The binder covered a broad, mixed surface on a chorismate-binding protein from Flavobacteriales: an exposed strand near the target's N-terminus, a hydrophobic patch around the end of a helix, and a pocket bordered by charged side chains. It reached these with two helices and an extended segment at each end. All structures and binding outcomes here were computed, and none was measured in an experiment.

Target sequence: MFQFIESICCLNRELRNIDLHQERFERTRADVFPNAPFMSLIEAIQIPDELSNDKYKVRVIYGKEIESIEFIPYEIKEINTIQLHKIGNEITYEFKYADRWFFDEYIKETGCDDLVLVRANYITDAIYSNLIFFNGIEWHTPTTSLLQGTMRESLLREGKILEKNIKTRDLKNYYSFKRINSMMNFDEAQTFDIQVLLDSL

Starting binder: MFYYADYDNMTEEQLKQELKSLFDLLEENTEVYSENAENGTLDVELAKKQFKNTFILIEGAASRLIHKIKHKDGEEPDSDDFEFEF

Predicted starting complex, target first:
């Protein structure tokens, strides 16, 4: 059985960015399976009556059809250590999969909680999230992101962040940055001083 | 855009089963494409994309399986909470 995954935030019994998850769900199935029928995520996901207002990860496992839906209590992890990490061309797997084993090895080698990945002097993503950078006026996200997260897309469509080419030498023009993903929106995300990245230069 | 297969969090046995499923998909796809061609409904560019994506998934699963076999005493990856939350 194929195991494609959508990880959807459920908070206060509401599904975050369900329209964007639906778009990716349909696109993935169309790109892999001939004649995949339309399937609605919001119709398939039945929030249990006893589910609390806390945050849950809704884990949807699917191939041509939905295979399972699971509600998992979720807490955003605090990140205490984060730095720049260069990646070479041998790590530039197709964006469809980064080989996450190499990233786990980088975490083990550095002892950091997360890494900001740099390819050919361009900022890309953290290992576990997309990135947004504050320059004192507006928020920028790298055009060179490796993974097109639903929160990144949501904030782009809302005009809250802008795509920019961000090189390592451009980091001195920013004050702070955040990590964002499907489970972690702008307001929930930890703010990091840009100096933690500049110290890696 | 981009889609996520959770091969990094699969066990060796799950990856073996995934590879079997991907080879079955290739066979099913050729049957569907033949039927669509007969009916005049074959979208050649979409079919090529679907084939390409299936081979990419096969390579990904096989590469991960070989890695797990070679490094059996390696540290397990983190939970799937982190890798598929983009």
């Amino acid at each position: 059985m194929f195991q494609f995954i959508e990880s959807i935030c459920c908070l206060n019994r509401e599904l975050r960015n369900i329209d964007l998850h639906q778009e990716r769900f349909e696109r993935t199935r169309a790109d892999v399976f001939p004649n995949a029928p339309f399937m609605s995520l919001i119709e398939a996901i039945q929030i249990p009556d006893e589910l609390s207002n806390d945050k849950y990860k809704v884990r949807v496992i699917y191939g041509k059809e939905i295979e399972s839906i699971e509600f998992i209590p979720y807490e955003i992890k605090e990140i205490n250590t984060i730095q720049l990490h260069k990646i070479g061309n041998e790590i530039t797997y197709e964006f469809k999969y980064a080989d996450r084993w190499f990233f786990d090895e980088y975490i083990k080698e550095t002892g950091c909680d997360d890494l900001v990945l740099v390819r050919a002097n361009y900022i890309t993503d953290a290992i576990y999230s997309n990135l947004i950078f504050f320059n004192g006026i507006e928020w920028h996200t790298p055009t060179t992101s490796l993974l097109q997260g639903t929160m990144r897309e949501s904030l782009l469509r809302e005009g809250k962040i802008l795509e920019k080419n961000i090189k390592t030498r451009d980091l001195k023009n920013y004050y702070s940055f955040k990590r964002i993903n499907s489970m972690m929106n702008f307001d929930e995300a930890q703010t990091f001083d840009i100096q933690v990245l500049l110290d890696s230069l | 855009m981009f889609y996520y297969a959770d091969y990094d969090n699969m066990t060796e046995e799950q990856l073996k089963q995934e590879l079997k499923s991907l080879f079955d998909l290739l066979e099913e796809n050729t049957e569907v494409y033949s039927e669509n061609a007969e009916n005049g409904t074959l979208d050649v560019e979409l079919a090529k994309k679907q084939f390409k994506n299936t081979f990419i998934l096969i390579e990904g699963a096989a590469s991960r399986l070989i890695h797990k076999i070679k490094h059996k005493d390696g540290e397990e990856p983190d939970s799937d909470d982190f890798e598929f939350e983009f």

## Round 1: Second helix and tail

Introduced together into the binder, Arg64 to Glu and Phe84 to Leu lowered predicted affinity, and both were dropped. Arg64 had formed a salt bridge with target Asp99 and rested on Trp101, while binder Phe84, in the C-terminal tail, lay against target Ile5. Glutamate might repel Asp99, but the variant could not be placed reliably, so the cause stayed open.

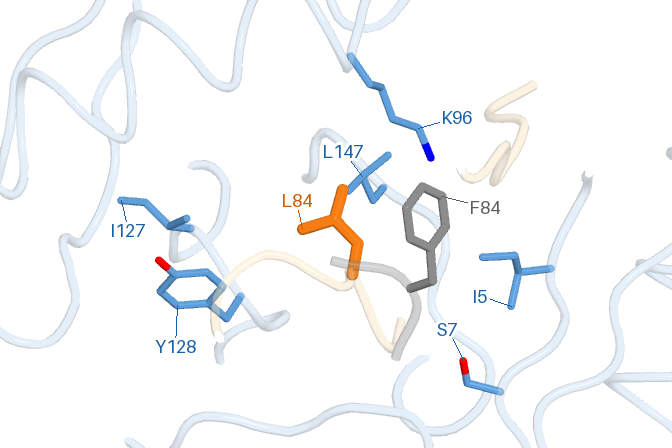
Phe84 to Leu, with the old side chain gray, the new one orange, and target residues including Ile5, Ser7 and Leu147 blue. Throughout, dashed lines are the polar contacts of just the one model drawn; the text counts only contacts that most of the models share.

## Round 2: A charge near the N-terminus

The predicted binding outlook for Phe2 to Glu was neutral, and the starting design stayed. The binder's ring had touched target Lys96 and Leu147, whereas the glutamate sat near the like charge of target Asp31. Tolerance of such an unpromising exchange suggested that the ring contributed little.

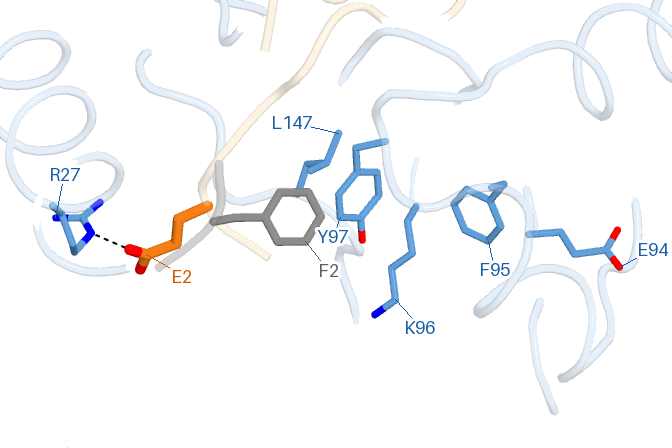
Binder Phe2 to Glu, with target Arg27, Lys96 and Leu147.

## Round 3: Two acids in the tail

Asp80 to Glu with Glu83 to Leu left modelled binding on par with the start, and neither was kept. Binder position 80 lost its salt bridge to target Arg59, but neighboring Asp81 took it over, perhaps compensating. Binder Leu83 reached target Phe103 without evident net benefit.

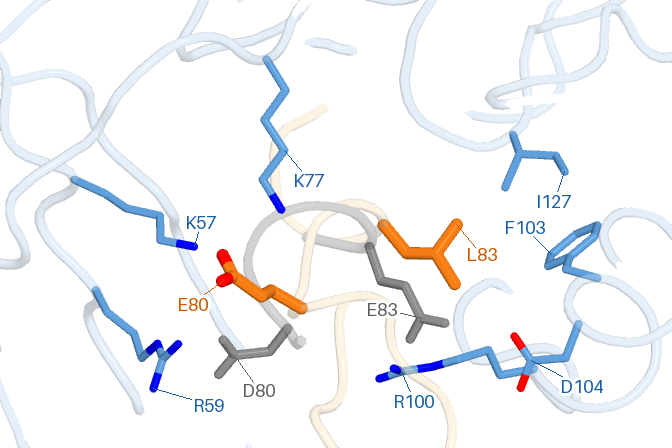
Asp80 to Glu and Glu83 to Leu, with target Arg59, Arg100 and Phe103.

## Round 4: Two shorter side chains

The variant carrying Tyr7 to Ala and Gln50 to Asn was predicted to keep about the same affinity, and was set aside. Binder Tyr7 had no consistent partner to lose. On the second helix, the shorter Asn50 gave up packing against target Asp31, Val32 and Pro34, but its amide hydrogen-bonded to the backbone of Ala30 and Asp31, which may have sufficed.

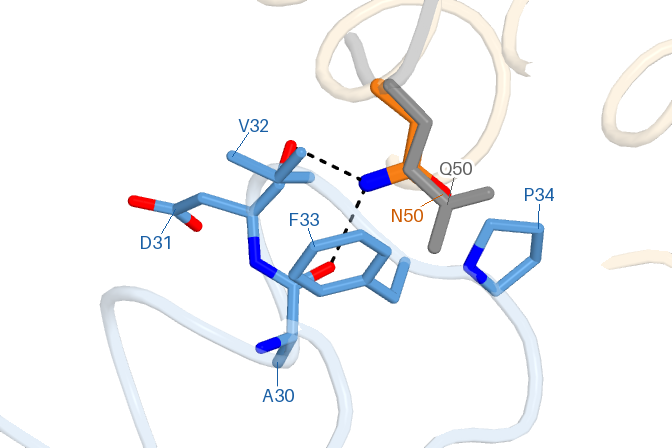
Gln50 to Asn, with target Ala30 through Pro34.

## Round 5: Beside the target's strand

The Asp6 to Leu swap greatly boosted predicted affinity, giving a new best design so far. Asp6 had paired its backbone with target Gln3 while holding a charge against hydrophobic Ile5. Leu6 instead leaned on target Arg100, and the binder's N-terminal segment shifted: its Met1 moved to target Leu147, and its Phe2 to target Phe4 and Thr28. Burying a carboxylate is costly, so removing it plausibly let this segment settle more favorably.

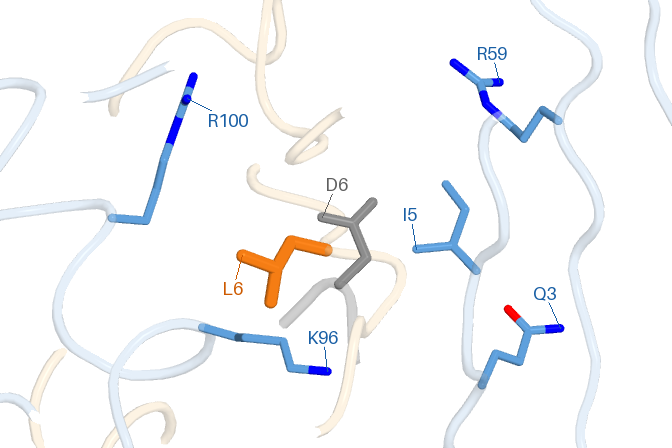
Asp6 to Leu, with target Gln3, Ile5 and Arg100.

## Round 6: A ring at each end

Placed in the Leu6 design, Tyr3 to Ser and Phe86 to Lys weakened computed affinity and were discarded. Tyr3 had paired with the backbone of target Ile5 and contacted Arg24 and Leu147, while serine only grazed Lys96. At the binder's other end, Lys86 gained a salt bridge to target Asp125 but lost contact with Asn130. The pocket may prefer a ring to an ion pair, though either swap could have caused the decline.

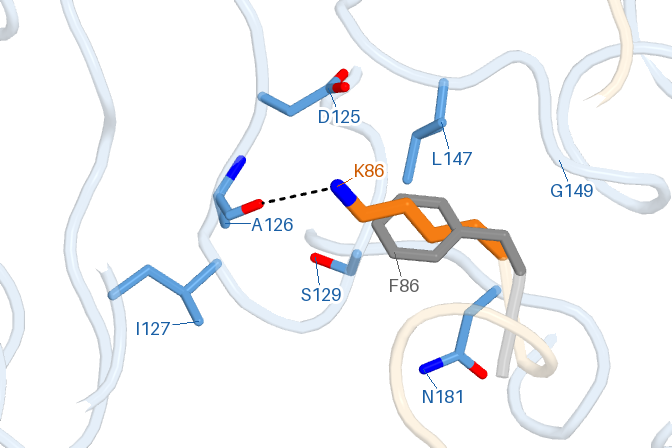
Phe86 to Lys, with target Asp125, Ser129 and Leu147.

## Round 7: At the periphery

For Tyr33 to His with Gly74 to Glu, the predicted outlook was positive, and both were carried forward. His33, on the first helix, only brushed target Pro34, where tyrosine had packed, and binder position 74 had no lasting contact before or after. These local changes did not explain the gain. Salt bridges appearing elsewhere, from binder Glu28 to target Lys64 and binder Asp80 to target Arg59, may have helped.

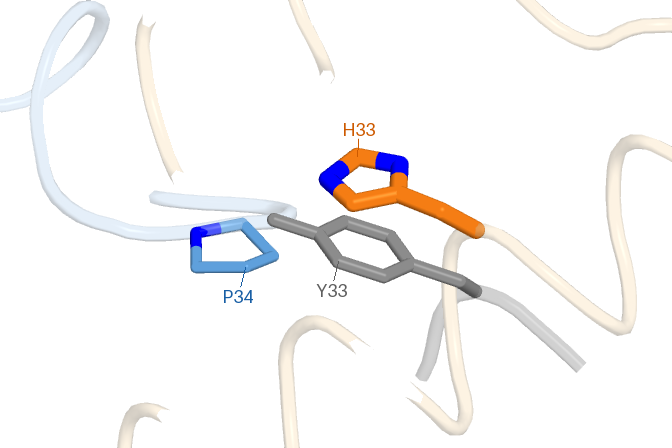
Tyr33 to His, with target Pro34.

## Round 8: Two branched side chains

With Ser21 to Ile and Phe82 to Val, the binder was modelled as looser than the best design so far, which stayed. On the first helix, Ser21 had hydrogen-bonded to the backbone of target Met1, something an isoleucine side chain cannot do. In the tail, Phe82 had spread across target Arg100, Asp104 and Tyr128, whereas valine packed only against Tyr128, adding a backbone hydrogen bond to Arg100. Either loss could have mattered.

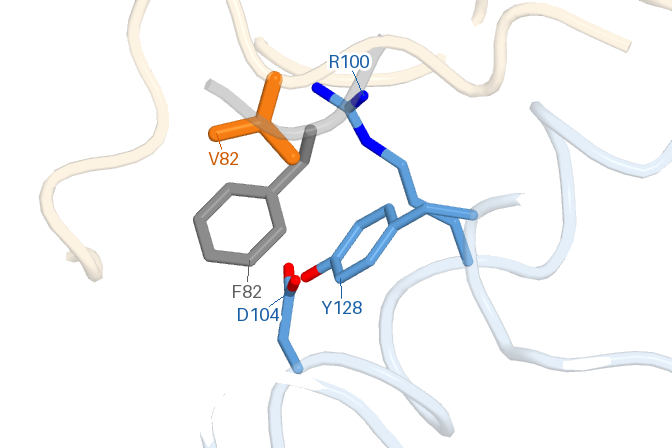
Phe82 to Val, with target Arg100, Asp104 and Tyr128.

## Round 9: Glycine and alanine

The Tyr3 to Gly and Glu18 to Ala variant was predicted to gain affinity and became the best design so far. By now binder Tyr3 only skimmed target Phe4, and glycine made a backbone hydrogen bond to Thr28. Binder Ala18 still touched target Phe2, though the glutamate's hydrogen bonds were gone. Glycine's flexibility may have allowed the new packing of binder Met1 against target Arg24 and Gln148, and of binder Leu6 against target Ile5, but neither swap was tested alone.

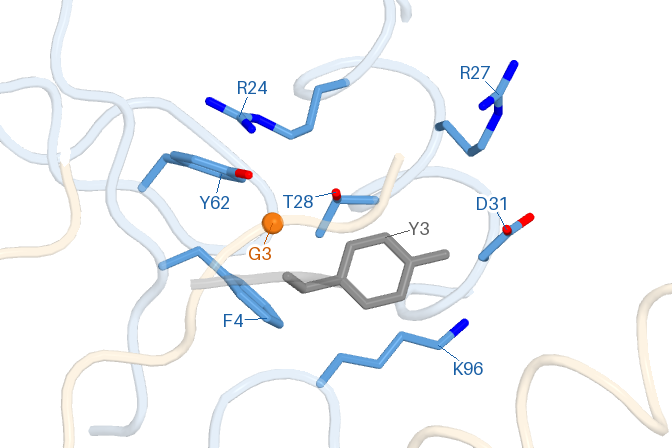
Tyr3 to Gly, with target Phe4, Arg24 and Thr28.

## Round 10: A larger hydrophobe and a shorter acid

Introduced as a pair, Leu57 to Phe and Glu83 to Asp conserved predicted affinity and were not adopted. On the second helix, Phe57 still met target Phe2 and Phe4, trading Val32 for Tyr97. Binder Asp83 retained the salt bridges to target Lys57 and Arg59. Each swap preserved its position's chemical character, which probably explained the tolerance.

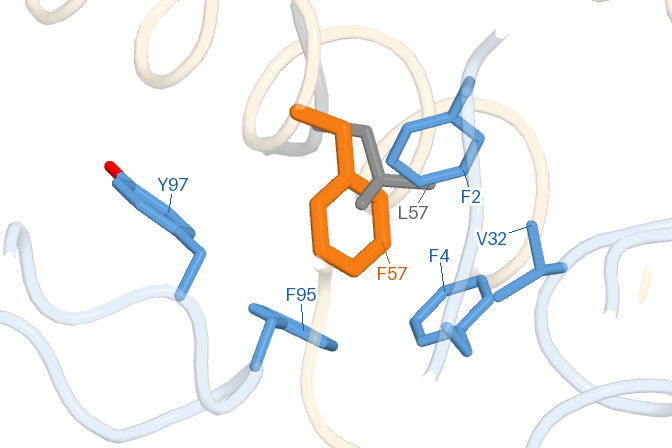
Leu57 to Phe, with target Phe2, Phe4, Val32 and Tyr97.

## Round 11: One swap in each helix

Ser21 to Phe with Leu57 to Asn compromised computed affinity, so both were dropped. Binder Phe21 contacted target Met1, Phe2 and Phe33 but forfeited serine's hydrogen bond, by then made to the backbone of target Phe2. Binder Asn57 lost target Phe4 and Val32. A polar amide likely suited this greasy patch less than leucine or phenylalanine, although the missing hydrogen bond offered another explanation.

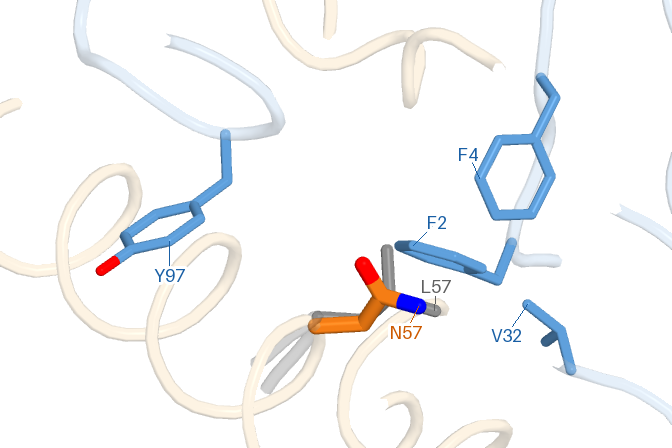
Leu57 to Asn, with target Phe2, Phe4 and Val32.

## Round 12: Exchanging hydrophobes

The modelled outlook for Leu25 to Met with Phe86 to Leu was negative, and neither was retained. On the first helix, Met25 kept target Phe2 and Phe33 and added Val32. Binder Leu86 stayed near target Ser129 and Leu147 and found Gly149, Thr150 and Asn181, but lost Asp125, Ile127, Tyr128 and Asn130. As in round 6, this hinted that the pocket favored a broad ring, again with a second swap clouding the inference.

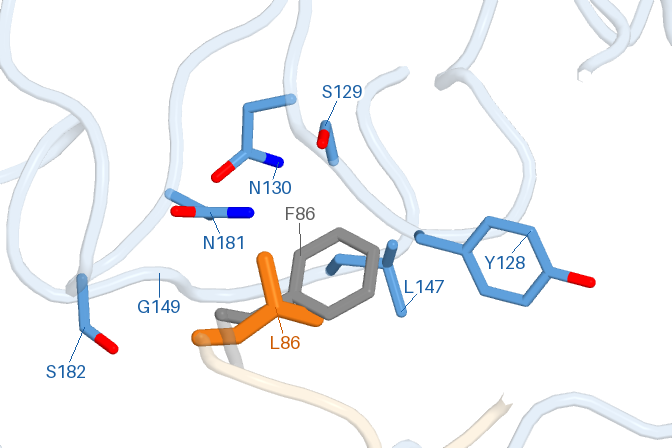
Phe86 to Leu, with target Tyr128, Asn130 and Leu147.

## Round 13: One ring out, another in

Phe2 to Ile with Leu25 to Phe gave looser predicted binding than the best design so far and was rejected. Binder position 2 exchanged target Phe4, Thr28, Val32 and Lys96 for Phe95. Binder Phe25 touched more residues than leucine had, yet its helix neighbors Ala18 and Ser21 lost their respective packing and hydrogen bond with target Phe2. Since binder position 2 had tolerated glutamate earlier, crowding at 25 seemed the likelier cause.

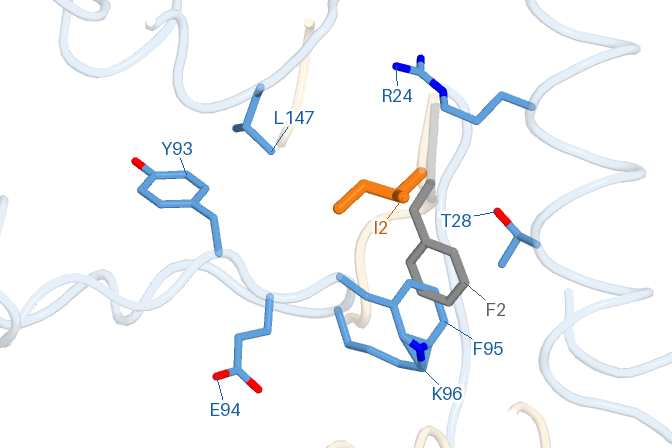
Binder Phe2 to Ile, with target Thr28, Phe95 and Lys96.

## Round 14: Near both termini

The Phe2 to Gly and Glu85 to Leu variant was expected to match the best design so far in affinity, and did not replace it. Binder Gly2 made only glancing contacts. Leu85 lost the salt bridge to target Lys57 and the hydrogen bond to Tyr74, but kept its backbone bonds to Ser182. The binder's main chain may have mattered more there than its charge.

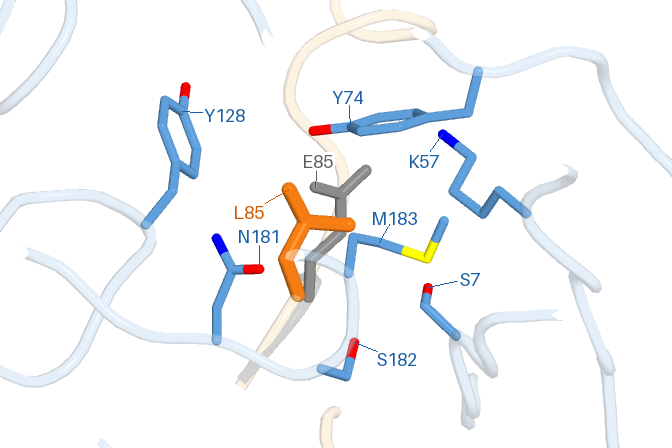
Glu85 to Leu, with target Lys57, Tyr74 and Ser182.

## Round 15: Methionine in the tail

The Phe84 to Met swap left predicted affinity about unchanged and was not taken up. The ring had rested against target Ile5, Arg24 and Leu147, while methionine turned to Ala98 and Arg100. The backbone hydrogen bond to target Ser7 survived, suggesting that the tail could stay anchored while a flexible side chain found other partners.

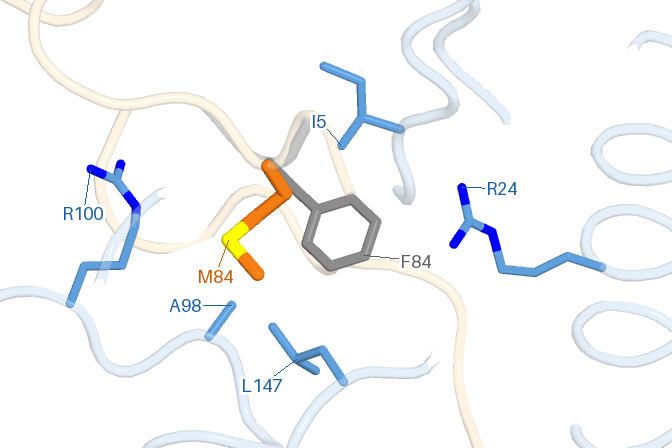
Phe84 to Met, with target Ile5, Arg24, Ala98, Arg100 and Leu147.

## The resulting design

The best design overall came from round 9 and was predicted to bind far better than the start. It carried Tyr3 to Gly, Asp6 to Leu, Glu18 to Ala, Tyr33 to His and Gly74 to Glu.

Final binder: MFGYALYDNMTEEQLKQALKSLFDLLEENTEVHSENAENGTLDVELAKKQFKNTFILIEGAASRLIHKIKHKDEEEPDSDDFEFEF

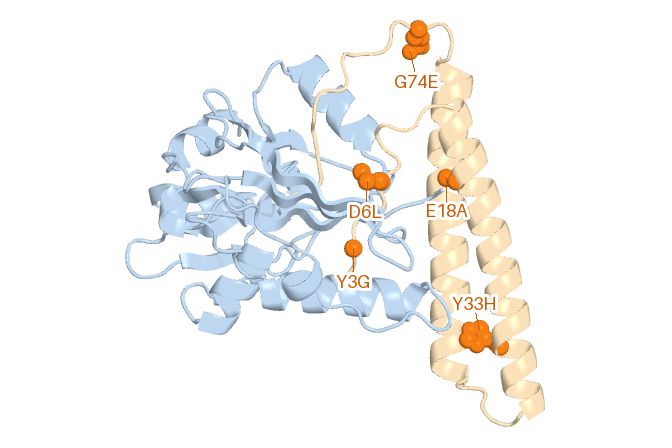
The final complex, with the target pale blue, the binder pale orange and the side chains that differ from the start as orange spheres.

## What the predictions favored

The clearest preference was for leucine over aspartate at binder position 6, which finally lay against target Gln3, Ile5 and Ile61 as the binder's backbone paired with the target's strand. Small residues at binder positions 3 and 18 were favored as a pair, as were His33 and Glu74.

The other lessons rested mostly on paired swaps. Facing the patch around target Phe2, the predictions favored a small hydrogen-bonding serine at binder position 21, leucine at 25, and leucine or phenylalanine at 57. They also favored keeping binder Arg64 by target Trp101, rings at binder positions 82 and 86 around target Tyr128, and the tail's backbone bonds to target Ser7 and Ser182. Side chains at binder positions 2, 83, 84 and 85 were more forgiving despite their contacts. The changes to avoid in the binder appeared to be added bulk at 21 or 25, polarity at 57, negative charge at 6 or, less certainly, 64, and loss of the ring at 82 or 86.